# Mutating a nanobody against a Spartinivicinus dehydrogenase

The target is a dehydrogenase from Spartinivicinus: MSTTPSLEALFNQLANGIKQASSEVNQETLTNWINRCQELAECFKQGDEAAYQQGQDTVCQLINYWPQLTHLISRDLLWLLGGECLHFMPEEEIAVYQQLEELQASAEAANQSFDWQETKQLLNTQKTNSQVTTNKQFH

The starting nanobody, numbered sequentially along its chain: EVKLVESGGGLVQPGGSLRLSCAASGSVSSIKAMGWYRQTPGKQRDLVADINKDGRTHYGDSVKGRFTISRDNTKNTVYLQMNSLKPEDTAVYYCYGVDKYLREYWGQGTQVTVSS

Computed backbone of the complex, before any changes:
């Protein structure tokens, strides 16, 4: 079974995080951000490809305008949105996500289950100490 | 790789003022925003104020109009001018920073006590 988070779920998670954080900040301003994230979640649920650009713009604007809320933005969200969001990811992190995608594709080709979060955690614990190039493990 | 050091906390009477400083060192060119949170015992840290590279600021509702955040770009230092202090402003004040990869850095905290 695949446990890859969906962009629908990630935008709902972001909306809920902003809602929980809103008690000390201007609620009308944050309501607009909450609504934008919920609308994006619905767009991704419906498979709307235009939602990728809107999602990237919304996340980048949130980072620029509300630095106190950036901890609510998951790394998976940045990766799965792509585009300008990748500028917030260091090269080593991108490499981990690229390897994660390769392992997922191999598992899918072999008709095997794949656990996104567990595999990501494993890759992160190995990234600085690996002496073997795991991206070429099928030699 | 970024270190934040606070100064300026202390004891002050109600209605008084304090000015906190937070100096950043290390990989400071990567910092996109800096600010202040405060924490009272038994509560989560609350936003006090922040300022980004463009000079845009945000304030918590309880301090708006009384506190002013500012930044000296040449020293990579932010200041929090706290005026009209009230007993409910008593807390540990933490400097924080966010870098271009959205990593958070926190200072050790400085105690501010407002007592009658």
């Amino acid at each position: 079974m695949s446990t890859t988070p969906s962009l629908e779920a990630l935008f709902n998670q972001l909306a809920n995080g902003i809602k929980q954080a809103s008690s000390e900040v201007n609620q009308e301003t944050l309501t607009n951000w909450i609504n934008r994230c919920q609308e994006l979640a619905e767009c991704f649920k419906q498979g709307d490809e235009a939602a990728y650009q809107q999602g990237q713009d919304t996340v980048c604007q949130l980072i620029n305008y509300w630095p106190q809320l950036t901890h609510l933005i998951s790394r998976d969200l940045l990766w799965l949105l792509g585009g300008e969001c990748l500028h917030f990811m260091p090269e080593e992190e991108i490499a981990v996500y690229q390897q994660l995608e390769e392992l997922q594709a191999s598992a899918e080709a072999a008709n095997q289950s794949f656990d996104w979060q567990e595999t990501k955690q494993l890759l992160n614990t190995q990234k600085t100490n690996s002496q073997v190039t795991t991206n070429k493990q099928f030699h | 790789e970024v270190k934040l050091v606070e100064s300026g906390g202390g004891l002050v009477q109600p209605g008084g003022s304090l000015r906190l400083s937070c100096a950043a060192s290390g990989s400071v060119s990567s910092i996109k925003a800096m600010g202040w949170y405060r924490q009272t015992p038994g509560k989560q840290r609350d936003l006090v104020a922040d300022i980004n590279k463009d000079g845009r600021t945000h304030y918590g509702d309880s301090v708006k109009g009384r506190f002013t955040i500012s930044r000296d770009n040449t020293k990579n230092t932010v200041y929090l001018q706290m005026n009209s202090l009230k007993p409910e402003d008593t807390a540990v004040y933490y400097c924080y920073g966010v870098d271009k990869y959205l990593r958070e850095y926190w200072g050790q905290g400085t105690q501010v006590t407002v007592s009658s």

All structures and outcomes here come from computation, not from laboratory measurement.

## Step 1: R56G, Y96H and L102I

What happens when the binder takes R56G, Y96H and L102I together? It is predicted to bind far worse, so the starting design remains the template, the best design so far. Originally, R56 rests on target Y65, Y96 grazes target P67 and Q68, and L102 sits against target I63, T70 and F88. The variant cannot be placed reliably, and no single mutation can be blamed.

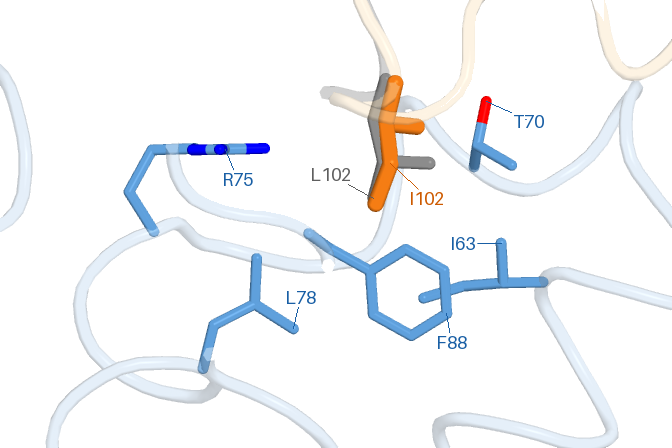
L102I, with the old side chain gray, the new one orange, and target residues including I63, T70 and F88 blue. Throughout, dashed lines are the polar contacts of just the one model drawn; only those that persist from model to model count as bonds in the text.

## Step 2: H58N

How does H58N in CDR2 fare? It is computed to be highly unfavorable. H58 hydrogen-bonds to the backbone of target Y65 and leans on target W66. Losing the ring may weaken that fit, but the variant has no dependable pose to inspect.

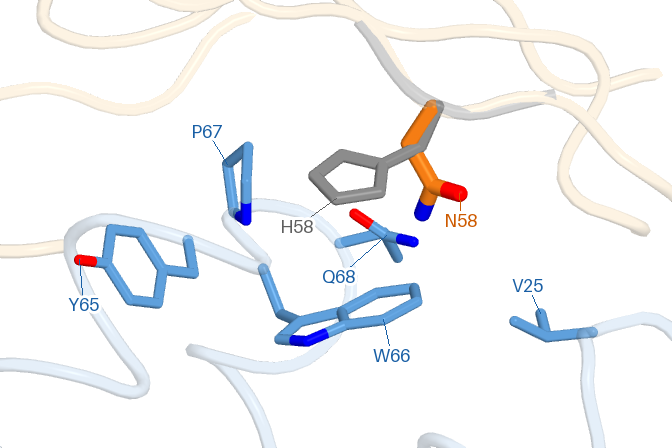
H58N overlaid on the template's pose, near target Y65 and W66.

## Step 3: K32L

What does K32L do in CDR1? It is predicted to stabilize the complex and joins the template. Lysine's hydrogen bond to the backbone of target I63 gives way to light contact with target I63 and F88. An uncharged side chain may suit these hydrophobic neighbors better.

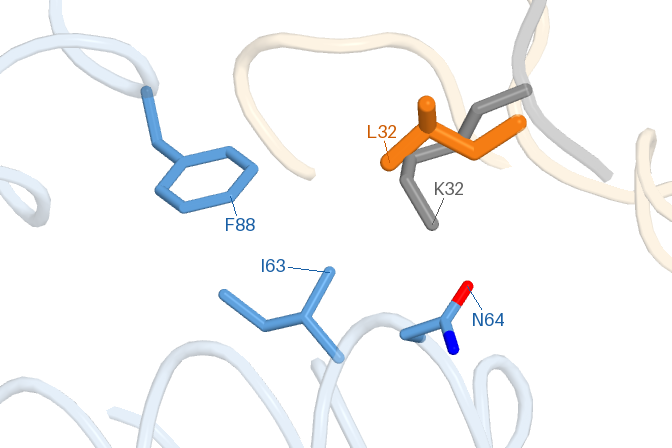
K32L beside target I63, N64 and F88.

## Step 4: D54N, Y96P and Y101F

What about combining D54N, Y96P and Y101F? Predicted binding is far worse. In the template, D54 brushes target N64, Y96 brushes target Q68, and Y101 lies against target F88, M89 and P90. Proline might distort the base of CDR3, but the variant's pose is uncertain and the effects cannot be separated.

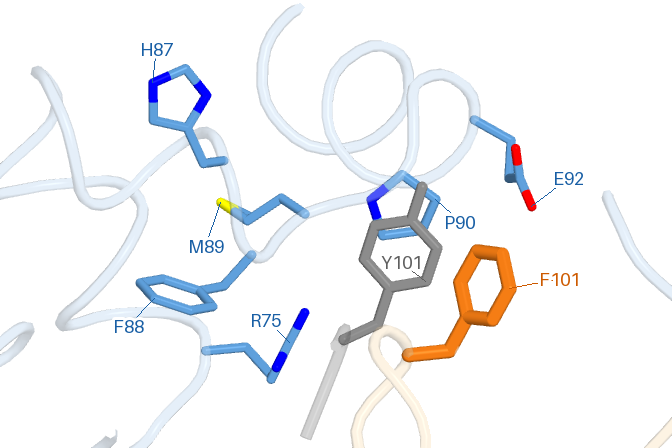
Y101F overlaid on the template's pose, near target F88, M89 and P90.

## Step 5: H58N

How does H58N behave with L32 in place? Again it is predicted to destabilize the complex severely. Histidine's contacts with target Y65 and W66 give way to no credible pose, so K32L does not compensate.

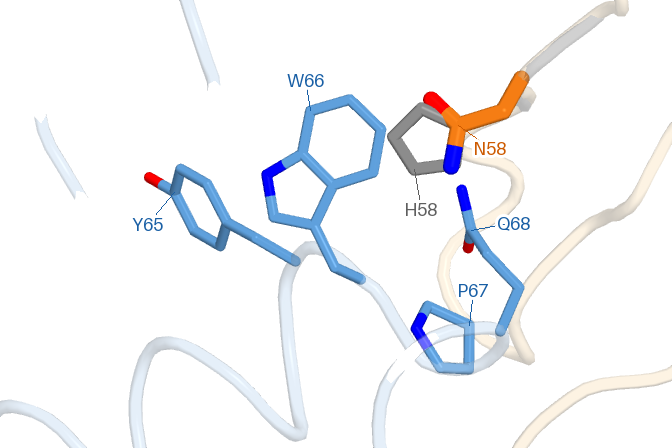
H58N superimposed on the template's pose, beside target Y65 through Q68.

## Step 6: D50N, K100R and Y101H

Where do D50N, K100R and Y101H lead? The combination is computed to be unfavorable. N50 gains a hydrogen bond to target Q68, while R100 keeps a faint contact with target F88 but loses one with H87. H101 retains tyrosine's partners. These contacts do not clearly explain the decline.

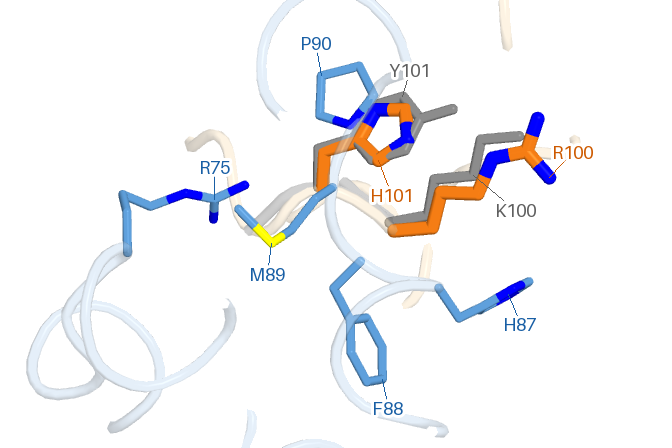
Y101H and K100R near target H87, F88, M89 and P90.

## Step 7: Y101M

What follows from Y101M alone? The variant is predicted to bind much worse and cannot be positioned with confidence. Y101 covers target F88, M89 and P90 while its backbone hydrogen-bonds to target R75. Flexible methionine, though hydrophobic, may be a poor substitute for a flat ring.

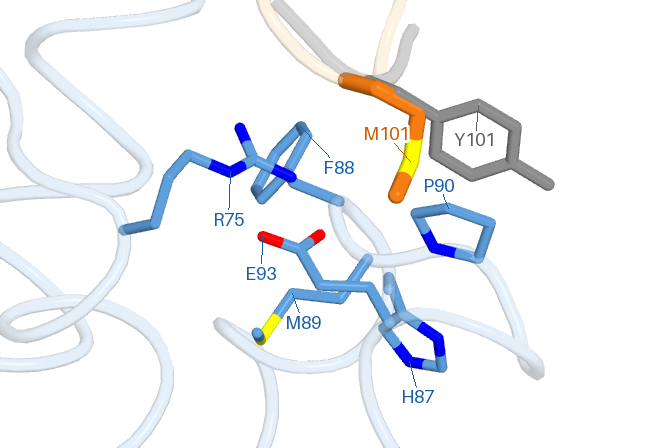
Y101M overlaid on the template's pose, near target R75, F88, M89 and P90.

## Step 8: R56L

How does the complex respond to R56L in CDR2? The binder is predicted to bind better, and L56 is carried forward. Both side chains rest on target Y65. Leucine plausibly offers that ring a nonpolar surface without arginine's charge and flexibility.

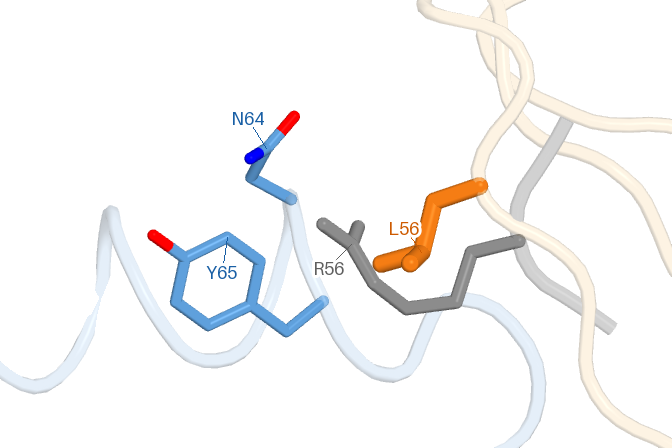
R56L beside target N64 and Y65.

## Step 9: D50E

What does one extra methylene do in D50E? It is computed to be very unfavorable. D50 only skims target P67 and Q68, whereas E50 presses on P67 and the binder shifts. The longer side chain may not fit these surroundings.

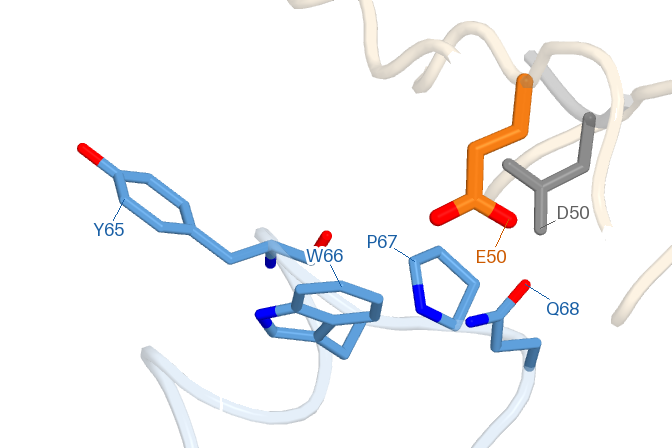
D50E near target P67 and Q68.

## Step 10: D54Y

And D54Y, which adds a ring to CDR2? This mutation is predicted to destabilize the complex greatly. Either residue makes only glancing contact with target N64, yet the pose moves. The local contacts do not reveal why.

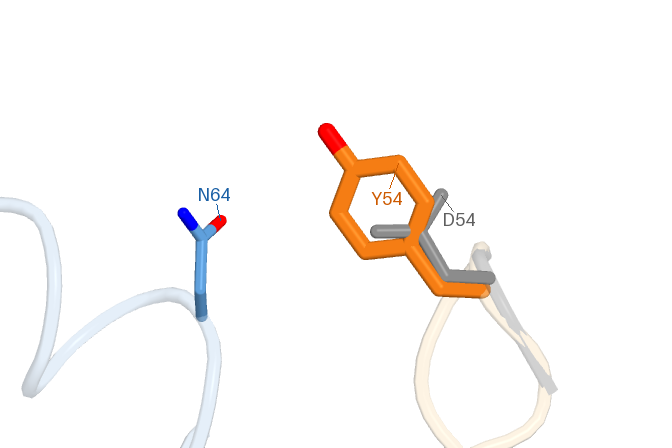
D54Y beside target N64.

## Step 11: L102I

Does the isomer swap L102I matter on its own? Yes, predicted binding becomes far worse. I102 still meets target I63 and T70 but loses leucine's contact with target F88. Branching nearer the backbone probably keeps it from spanning this patch.

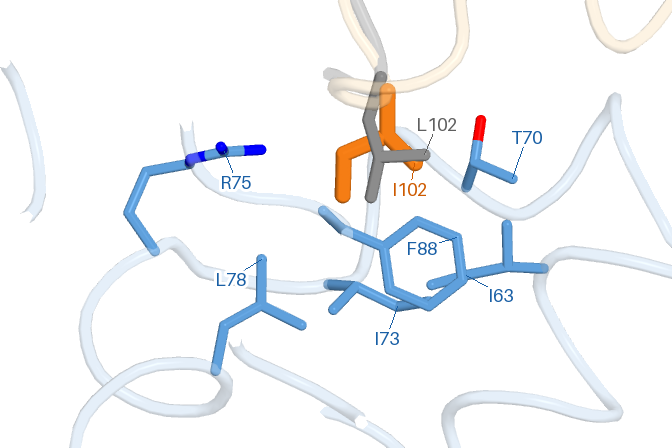
L102I among target I63, T70 and F88.

## Step 12: D50E, H58N and R103Y

What if D50E, H58N and R103Y arrive together? The combination is computed to be favorable, and all three enter the template. Where D50 hardly reached, E50 lies against target P67 and Q68 and hydrogen-bonds to Q68's backbone and side chain. N58 preserves histidine's contacts with target Y65 and W66. Y103 rests on target K136, whereas R103 had no steady partner.

D50E and H58N were each very unfavorable alone. Perhaps the smaller N58 makes room for E50, but this step cannot apportion credit.

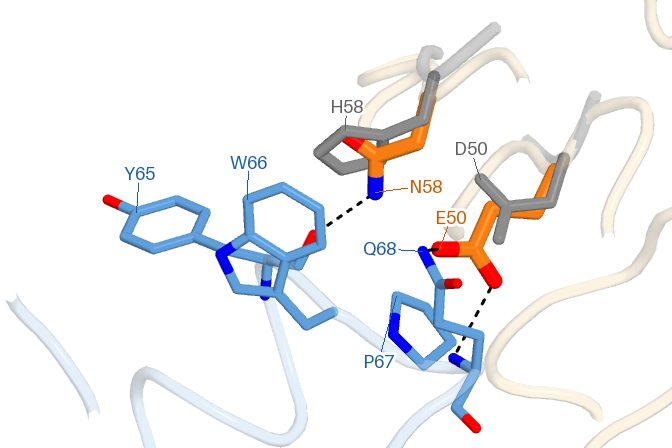
H58N and D50E beside target Y65, W66, P67 and Q68.

## Step 13: Y101G

What comes of removing a side chain with Y101G? The design is predicted to bind far worse. Its backbone still hydrogen-bonds to target R75, but the ring's contacts with target F88, M89 and P90 vanish. Binder L32 settles against F88, apparently without making up the loss.

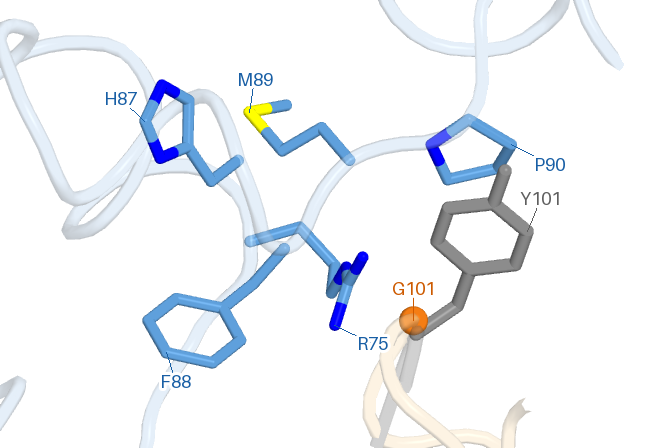
Y101G near target R75, F88, M89 and P90.

## Step 14: E50L

How does the nonpolar replacement E50L compare? It is predicted to destabilize the complex. Leucine touches target Q68 but loses glutamate's hydrogen bonds and its contact with target P67. Binder N58 gains a hydrogen bond to Q68 while leaving target W66. Position 50 seems to benefit from a polar tip.

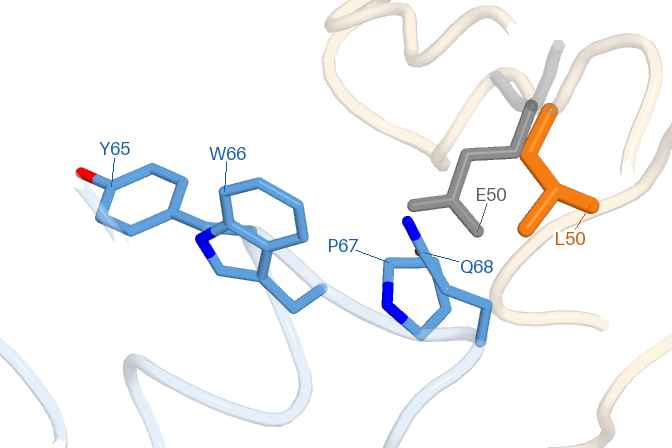
E50L near target W66, P67 and Q68.

## Step 15: Y101F

What is the effect of Y101F by itself? Predicted binding is about the same, and the template keeps tyrosine. F101 retains the backbone bond to target R75 and the contacts with target F88, M89 and P90. The hydroxyl looks dispensable, which points to D54N or Y96P as the likelier problem in step 4.

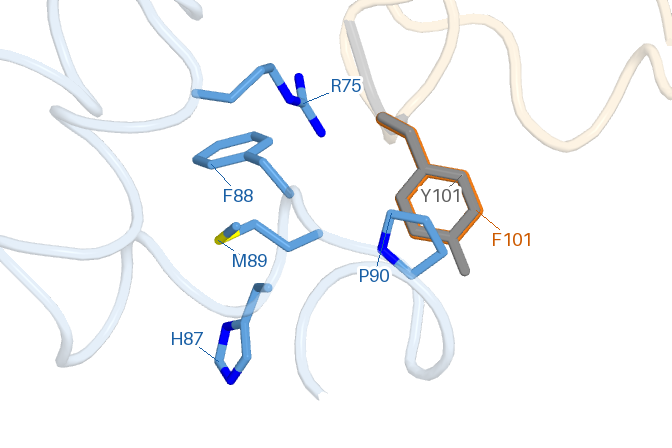
Y101F beside target R75, F88, M89 and P90.

## Step 16: Y103L

What does Y103L change in CDR3? The mutation is computed to be unfavorable. Tyrosine lies against target K136, while leucine finds no lasting contact. The longer, flatter side chain probably reaches the lysine more easily.

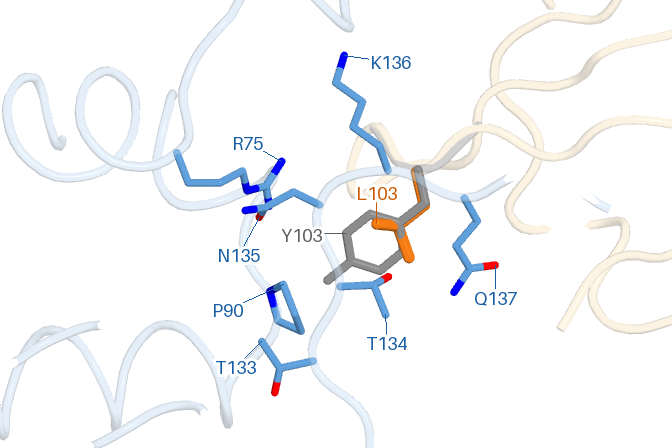
Y103L near target K136 and its neighbors.

## Step 17: N58F

How does N58F play out? It is predicted to destabilize the complex markedly. Phenylalanine touches target Y65 through Q68 but gives up the hydrogen bond to Y65's backbone. Binder L47 loses contact with Q68, and binder E50 and N52 lose hydrogen bonds to the side chains of target Q68 and N64, respectively. The added bulk seems to disrupt a polar network.

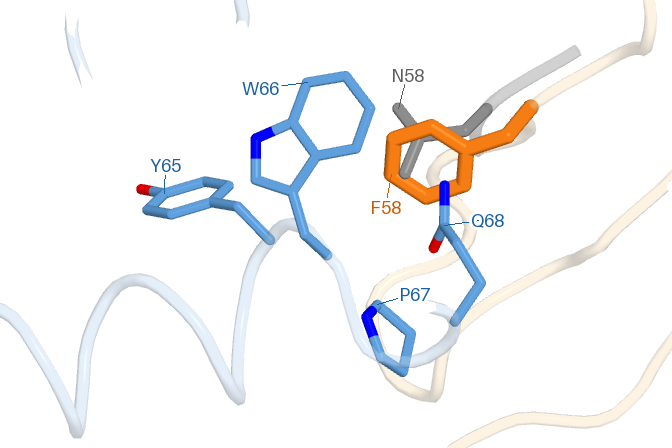
N58F beside target Y65, W66, P67 and Q68.

## Step 18: N52D

What happens when N52D introduces a charge in CDR2? The variant is predicted to bind much worse. N52 hydrogen-bonds to the backbone and side chain of target N64, whereas D52 holds no steady contact. Binder N58 also loses its bond to target Y65. The likely reason is that aspartate lacks the amide's hydrogen-bond donor.

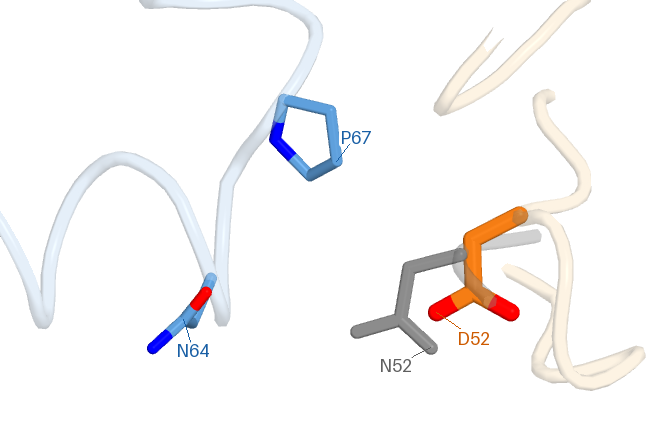
N52D near target N64 and P67.

## What the predictions favor

The best design comes from step 12, carries K32L, D50E, R56L, H58N and R103Y, and is predicted to bind far better than the start: EVKLVESGGGLVQPGGSLRLSCAASGSVSSILAMGWYRQTPGKQRDLVAEINKDGLTNYGDSVKGRFTISRDNTKNTVYLQMNSLKPEDTAVYYCYGVDKYLYEYWGQGTQVTVSS

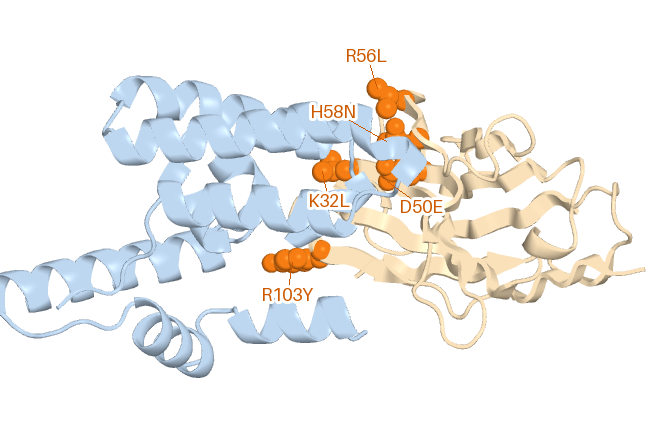
The final complex, with the target pale blue, the binder pale orange and side chains that differ from the start as orange spheres.

Along target N64 to Q68, the predictions favor a polar CDR2 network: a hydrogen-bond donor at binder position 52, a compact amide at 58 and glutamate at 50. E50 and N58 are favorable only as introduced together, alongside Y103. Leucine suits binder position 56, against target Y65, and position 32, near target I63 and F88.

In CDR3, the predictions favor tyrosine or phenylalanine at 101 over target F88, M89 and P90, leucine at 102 across target I63, T70 and F88, and tyrosine at 103 against target K136.

They disfavor removing the binder's rings at 101 or 103, isoleucine at 102, aspartate at 52, leucine at 50, and large aromatics at 54 or 58. On this surface, extra contact appears to be a poor trade when it costs hydrogen bonds.